Researcher: The target is a mycolyltransferase from Mycobacteriales: MAFEVTGAIGDHYNEAGGASSPLGEPTSAEQDAPNGGKFQEFTGGVIYFKLPTGAKTVYGAIRLAWEAEGGAGGRLGYPTTDEQDIDGGKISQFENGSISYSIADDAVTVNA

The starting nanobody is: EVQLVESGGGLVQPGGSLRLSCAASGFSFRTTVAIGWVRRAPGKGEELVAYILTGIGKTDYADSVKGRFTISADISKNTAYLQMNSLRVEDTAVYYCAKPRIINGHEISHWGQGTLVTVSS

Computed backbone of the complex, before any changes:
């Protein structure tokens, strides 16, 4: 049986295309996250939720670097945007900074 | 252009130690990149021995070397190091500095020329 994806995380997941999106299928139930938030894991990434920023998706190399900084409970805090395309790479914004990925360099930069 | 230049190979007795260096150019360790070491022994395939994500300091090791080898990086010198302790005959190989992809570490985008490590009595 697949895990349910409900609430604010479920709304965001379905808006992104659900299982047809890069997130793929859920791999966990919704779980508590630091500082009063929630998160849920998927084959292709993770969705974190906290008010007032809402549910946001974190992927790939950016997710790896964010988790190494302590994730939602770390110095950058919760994601405030989904991952966005930029020229030559990707970027995600967080409460206290951003993380970008350069495709050409295969390199992650943390801007806190 | 990315270049990886390794040094420090040589002949050592079992139980001995060597330290390999990899001087990198064309990119900066101040960003987070993967850098590591792949070894190739005669008649055997490639083995990713260790890697480090620069900037954040995350490391990983092959089971065959855990507890004996330590990877590190000096950001100011743009140089990675592999400290190899308690060396065994089966560690004999050509060791290549390599730049694996951060997410898919099986894909190597750049290779050094290799440095031979021989562990023999």
């Amino acid at each position: 049986m697949a895990f349910e994806v409900t609430g604010a995380i479920g709304d965001h997941y379905n808006e992104a295309g659900g299982a047809s999106s890069p997130l793929g299928e859920p791999t966990s139930a919704e779980q508590d996250a630091p500082n009063g938030g929630k998160f849920q894991e998927f084959t292709g990434g993770v969705i974190y939720f906290k008010l007032p920023t809402g549910a946001k998706t974190v992927y790939g190399a950016i997710r790896l670097a964010w988790e190494a900084e302590g994730g939602a409970g770390g110095r950058l805090g919760y994601p405030t945007t989904d991952e966005q395309d930029i020229d030559g790479g990707k970027i995600s914004q967080f409460e206290n900074g951003s993380i970008s990925y350069s495709i050409a360099d295969d390199a992650v930069t943390v801007n806190a | 252009e990315v270049q990886l230049v390794e040094s420090g190979g040589g002949l050592v007795q079992p139980g001995g130690s060597l330290r390999l260096s990899c001087a990198a150019s064309g990119f900066s360790f101040r960003t987070t990149v993967a850098i590591g070491w792949v070894r190739r022994a005669p008649g055997k395939g490639e083995e990713l021995v260790a890697y480090i994500l620069t900037g954040i300091g995350k490391t990983d090791y092959a089971d065959s070397v855990k507890g004996r080898f330590t990877i590190s990086a000096d950001i100011s010198k743009n140089t990675a190091y592999l400290q190899m302790n308690s060396l065994r005959v089966e560690d004999t190989a050509v060791y290549y500095c390599a730049k694996p992809r951060i997410i898919n570490g099986h894909e190597i985008s750049h290779w050094g020329q290799g440095t031979l490590v021989t562990v023999s009595s």

Modeller: Every structure and every effect on binding here is a computational prediction, not a measurement.

Researcher: Numbering each chain sequentially, the first edit is I102R in CDR3. Binder I102 rests against target D106 and hydrogen-bonds to it through its own backbone. Is the edit predicted to compromise recognition?

Modeller: Yes, severely, so the starting design remains the reference, our best so far. No reliable bound arrangement emerges. A long, charged side chain may fit poorly here despite the nearby aspartate.

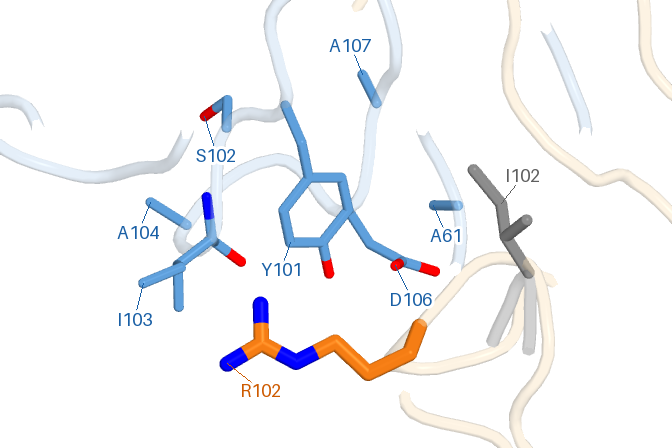
I102R is overlaid on the earlier pose near target A61, Y101 and D106, with the old side chain gray, the new one orange and target residues blue. Here and below, any dashes link polar atoms that lie close in one sampled model; the text follows the consensus of the predictions, so the two can differ.

Researcher: Binder V33 in CDR1 touches target A107. True or false: V33W would boost predicted affinity.

Modeller: False; predicted affinity drops sharply, and the edit is set aside. The binder cannot be placed with confidence, perhaps because tryptophan needs much more room than valine has beside that target strand.

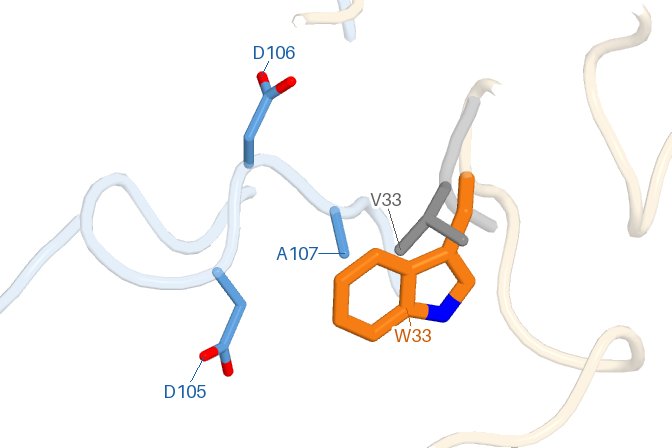
V33W is shown with target D105, D106 and A107.

Researcher: Binder R101 in CDR3 lies against target D106. Would you expect R101W to help engagement?

Modeller: No, it should hinder engagement greatly, so arginine stays. The complex is too uncertain to read contacts from. A bulky, neutral ring is probably a poor substitute for a flexible, positive side chain beside an acidic residue.

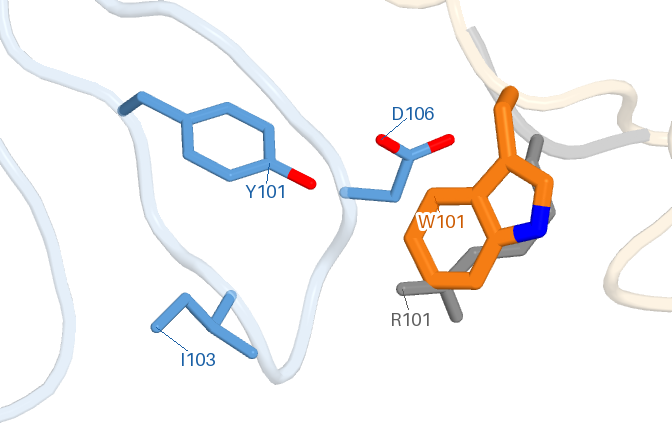
R101W is shown with target Y101, I103 and D106.

Researcher: Binder T32 in CDR1 touches target V108, and their backbones share a hydrogen bond. Does T32I do anything to modelled binding at all?

Modeller: Yes, it greatly strengthens modelled binding, and this variant becomes the reference. Isoleucine makes the same contacts. Both residues branch close to the backbone, but isoleucine has no hydroxyl and offers more hydrocarbon, which likely suits the target's nonpolar valine.

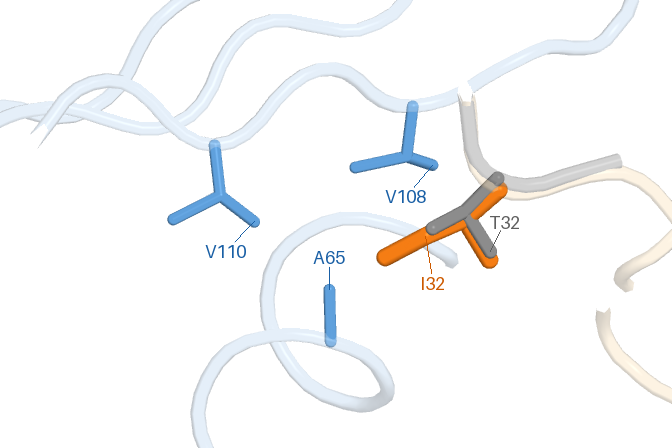
T32I is shown with target A65, V108 and V110.

Researcher: Back to binder V33, which sits against target A107. How would you characterise the impact of V33N on the bound state?

Modeller: The predicted bound state is strongly destabilised, so valine stays. Asparagine hydrogen-bonds to the backbone of target V108, and the binder shifts. Binder I32 loses both its packing and its backbone bond with V108, moving onto target L64 and A68. Binder L53 leaves L64, while binder V2 reaches target D105. The new polar contact seems to come at the expense of a better arrangement.

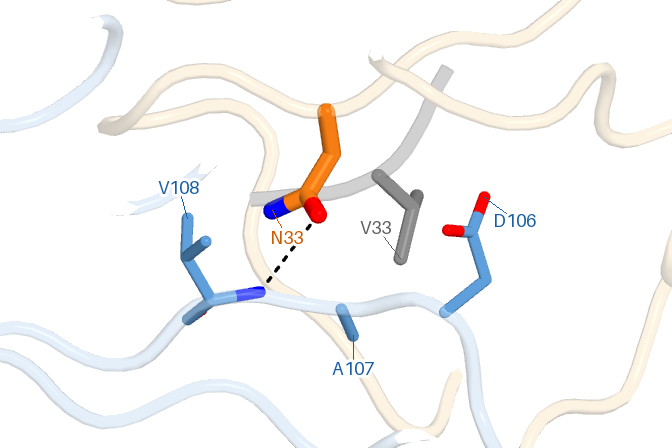
V33N is shown with target D106, A107 and V108.

Researcher: Binder I103 in CDR3 covers target G60 and A61, where a loop meets a helix. Does I103L leave predicted binding unchanged?

Modeller: No, predicted binding goes up, and I103L joins T32I in the reference. Leucine touches the same residues, so the contacts alone don't explain the gain. Branching farther from the backbone may let it settle more comfortably over these small residues.

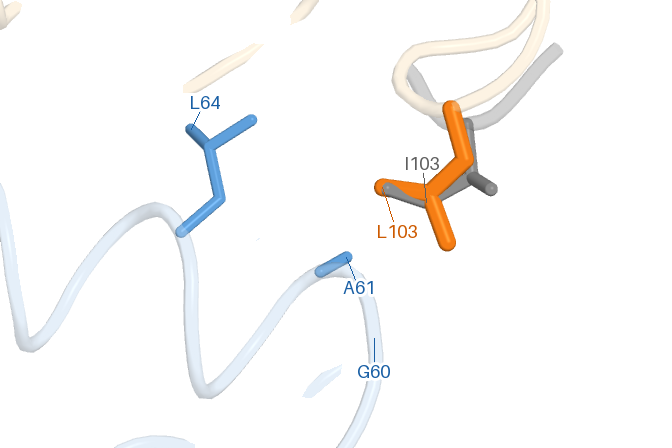
I103L is shown with target G60, A61 and L64.

Researcher: This step applies I102R to the updated reference, where binder I102 still has its packing and backbone hydrogen bond with target D106. Does it compromise modelled recognition here?

Modeller: Yes, modelled recognition is badly compromised, and isoleucine is retained. Again there is no trustworthy placement, suggesting that the changes at binder positions 32 and 103 do not make arginine tolerable.

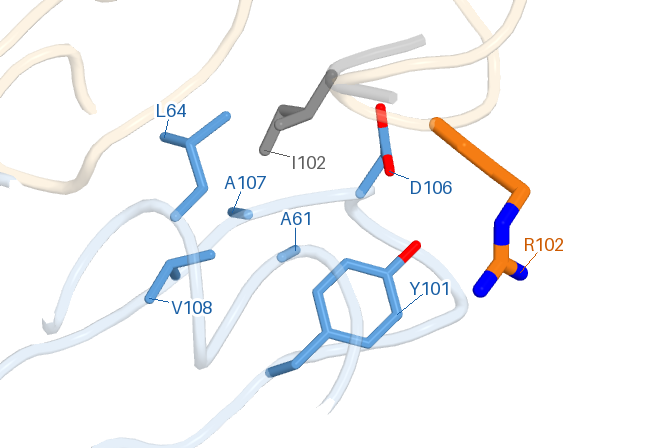
I102R is overlaid on the earlier pose near target A61, L64, Y101 and D106.

Researcher: Binder K99 in CDR3 hydrogen-bonds to the backbone of target D105. True or false: K99E would raise computed affinity.

Modeller: False; computed affinity falls steeply, so lysine stays. With no dependable structure, the reason is an inference: glutamate cannot donate lysine's hydrogen bond, and it would bring negative charge toward target D105 and D106.

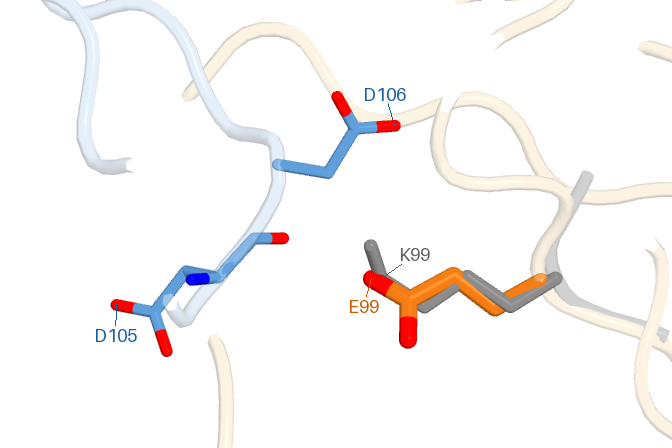
K99E is overlaid on the earlier pose beside target D105 and D106.

Researcher: Binder I32 leans on target V108 and pairs with its backbone. Would you expect the reversal, I32T, to help engagement?

Modeller: No, it should hinder engagement substantially, and the reference stands. Threonine preserves both contacts. That supports the idea that side-chain character separates these variants, with the more hydrophobic one favoured whether binder position 103 holds isoleucine or leucine.

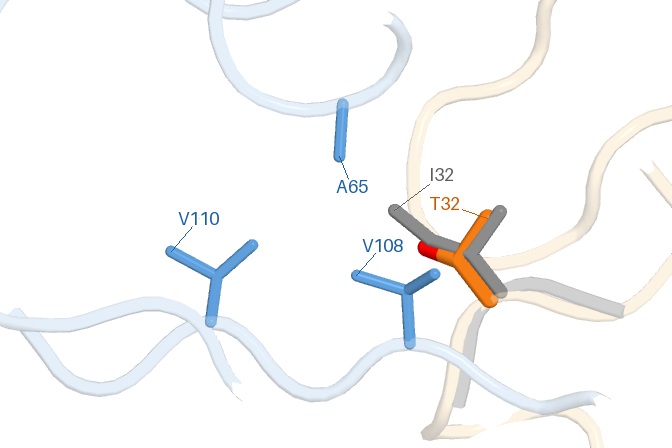
I32T is shown with target A65, V108 and V110.

Researcher: Binder L53 in CDR2 meets L64 on the target helix. Does L53Y do anything to predicted binding?

Modeller: Yes, it weakens predicted binding, so leucine is kept. Tyrosine still reaches target L64, leaving no lost contact to blame. Its flat, longer ring may simply fit the helix less well.

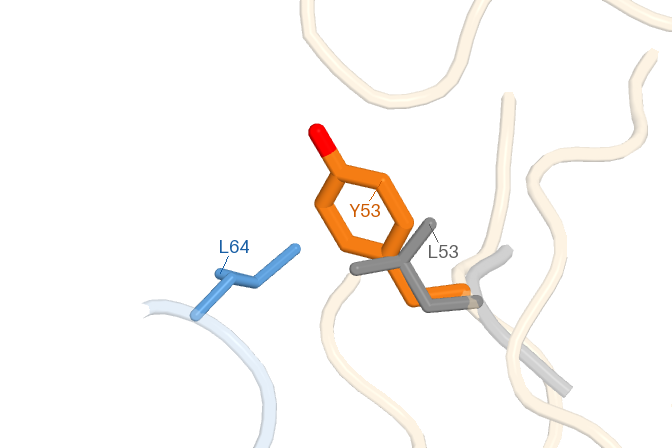
L53Y is shown with target L64.

Researcher: Binder G105 in CDR3 has no consistent contact with the target. How would you characterise the effect of G105P on the bound state?

Modeller: The modelled bound state is stabilised, and G105P enters the reference. Proline makes no lasting target contact either, so the effect appears indirect. Glycine is very flexible, whereas proline restricts the backbone and might hold CDR3 in a suitable shape.

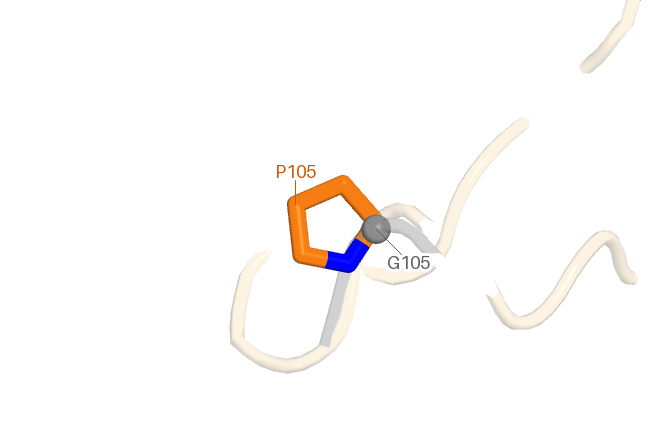
G105P is shown with no target residue close enough to be drawn.

Researcher: Take binder I32 again, with its packing and backbone bond to target V108. Does I32W leave computed binding unchanged?

Modeller: No, computed binding goes down a long way, and isoleucine stays. Tryptophan keeps those contacts and adds target A65, A68 and V110, but binder L53 loses target L64. The large ring may prop CDR2 away from the helix. Touching more residues need not mean fitting better.

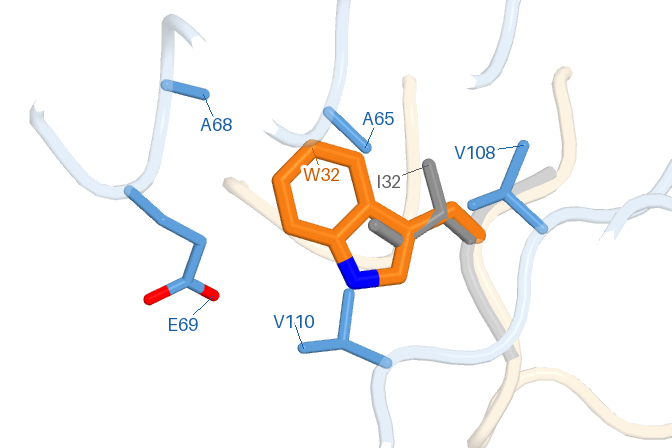
I32W is shown with target A65, A68, V108 and V110.

Researcher: In the current reference, binder R101 lies against target D106, forms a salt bridge with it and hydrogen-bonds to target Y101. Is R101K predicted to compromise recognition?

Modeller: No, predicted recognition is essentially unaffected, and the reference keeps arginine. Lysine still touches D106 but lacks the salt bridge and hydrogen bond, so those appear dispensable. Given the tryptophan result, a flexible, positive side chain may be what counts.

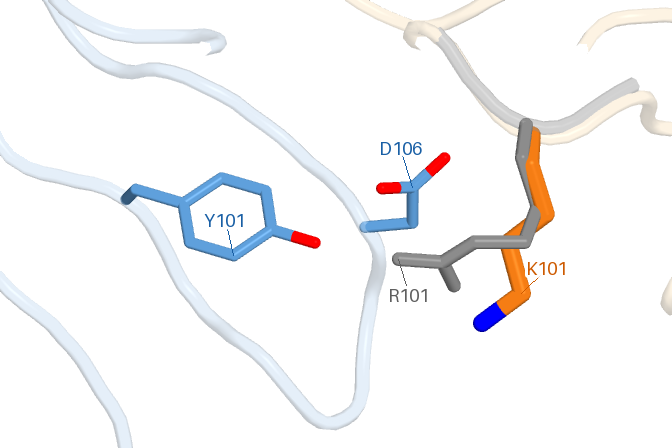
R101K is shown with target Y101 and D106.

Researcher: Binder I102 sits against target D106 and bonds to it through the binder backbone. True or false: I102N would boost predicted affinity.

Modeller: False; predicted affinity is far lower, so the edit is dropped. Asparagine keeps the backbone bond and adds a hydrogen bond to target Y101, but loses the packing. Binder R101 gives up its own bond to Y101, and binder L53 leaves target L64. Binder K99 trades its bond with target D105 for a salt bridge to D106, while binder L103 gains target V108. Together with the arginine results, this suggests that position 102 needs nonpolar packing that new polar bonds cannot replace.

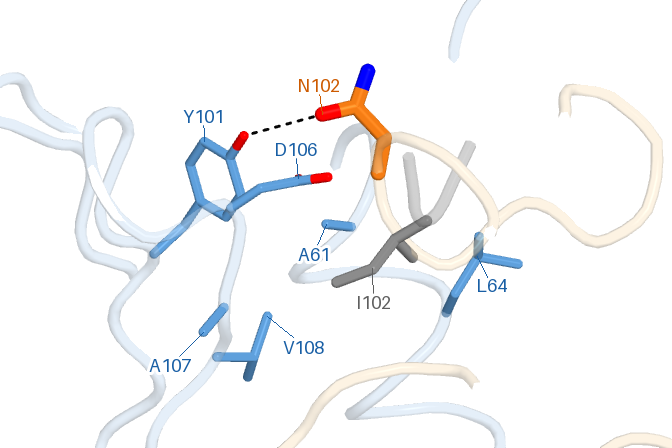
I102N is shown with target Y101, D106, A107 and V108.

Researcher: What about I32K, replacing the binder isoleucine that touches target V108 and pairs with its backbone? Would you expect that to help engagement?

Modeller: No, it should hinder engagement severely, and the reference is unchanged. Lysine retains both contacts and extends to target V110. The likely cost is placing a charged group among nonpolar valines, where it has less access to water.

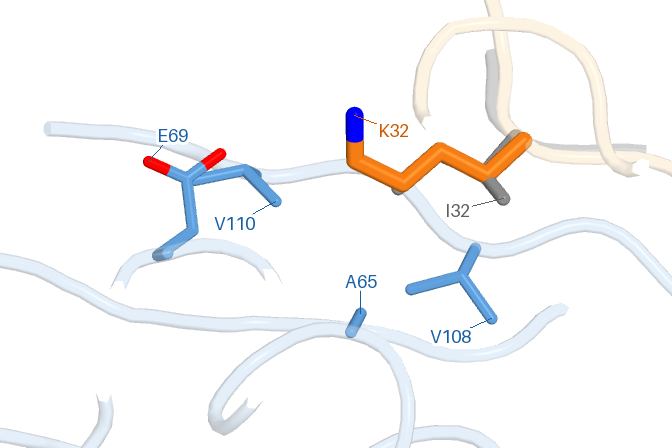
I32K is shown with target A65, E69, V108 and V110.

Researcher: Starting from those same contacts between binder I32 and target V108, does I32F do anything to modelled binding?

Modeller: Yes, it weakens modelled binding greatly, so isoleucine remains. Phenylalanine keeps the backbone bond, but its ring rests on target A65 instead of V108. Binder K99 gains a hydrogen bond to the backbone of target D106, while binder L53 loses target L64. That loss echoes I32W, suggesting that aromatic rings are too bulky here.

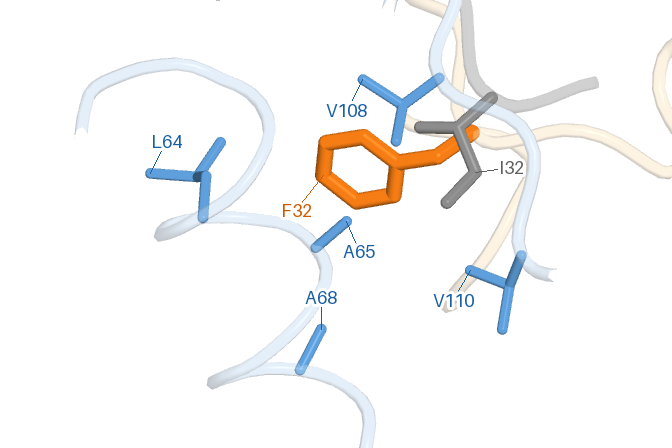
I32F is shown with target L64, A65, A68 and V108.

Researcher: Which design ranks highest overall?

Modeller: The one carrying T32I, I103L and G105P. It is predicted to bind far better than the start, and its interface is modelled with confidence. Its sequence is: EVQLVESGGGLVQPGGSLRLSCAASGFSFRTIVAIGWVRRAPGKGEELVAYILTGIGKTDYADSVKGRFTISADISKNTAYLQMNSLRVEDTAVYYCAKPRILNPHEISHWGQGTLVTVSS

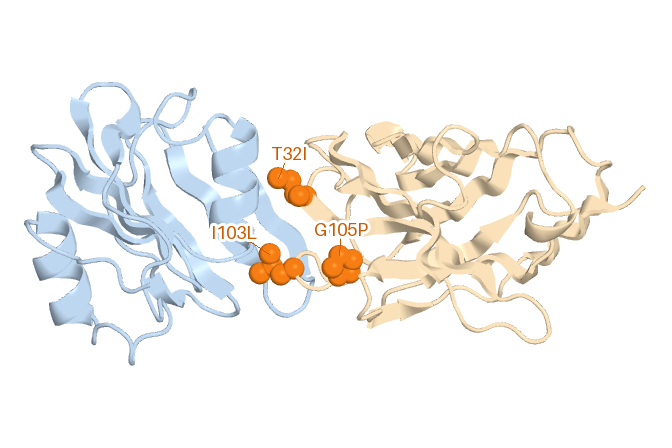
The whole final complex is shown with the target pale blue, the binder pale orange and the side chains changed by T32I, I103L and G105P as orange spheres.

Researcher: What does this target want from a binder?

Modeller: The predictions favour moderately sized aliphatic side chains along the target's strand and helix. In CDR1, binder I32 packs against target V108 and pairs with its backbone, while compact binder V33 meets target A107. In CDR2, binder L53 and I56 cover target L64 and A68 respectively, though no edit tests position 56. In CDR3, isoleucine is preferred at 102, against target D106, and leucine at 103, over target G60 and A61.

Beside the target's acidic D105 and D106, the predictions favour lysine at binder position 99 and either arginine or lysine at 101. Proline at binder position 105 seems to help indirectly. They argue against aromatic bulk at binder positions 32, 33, 53 and 101, polar or charged replacements at 32 and 102, asparagine at 33 and a negative charge at 99.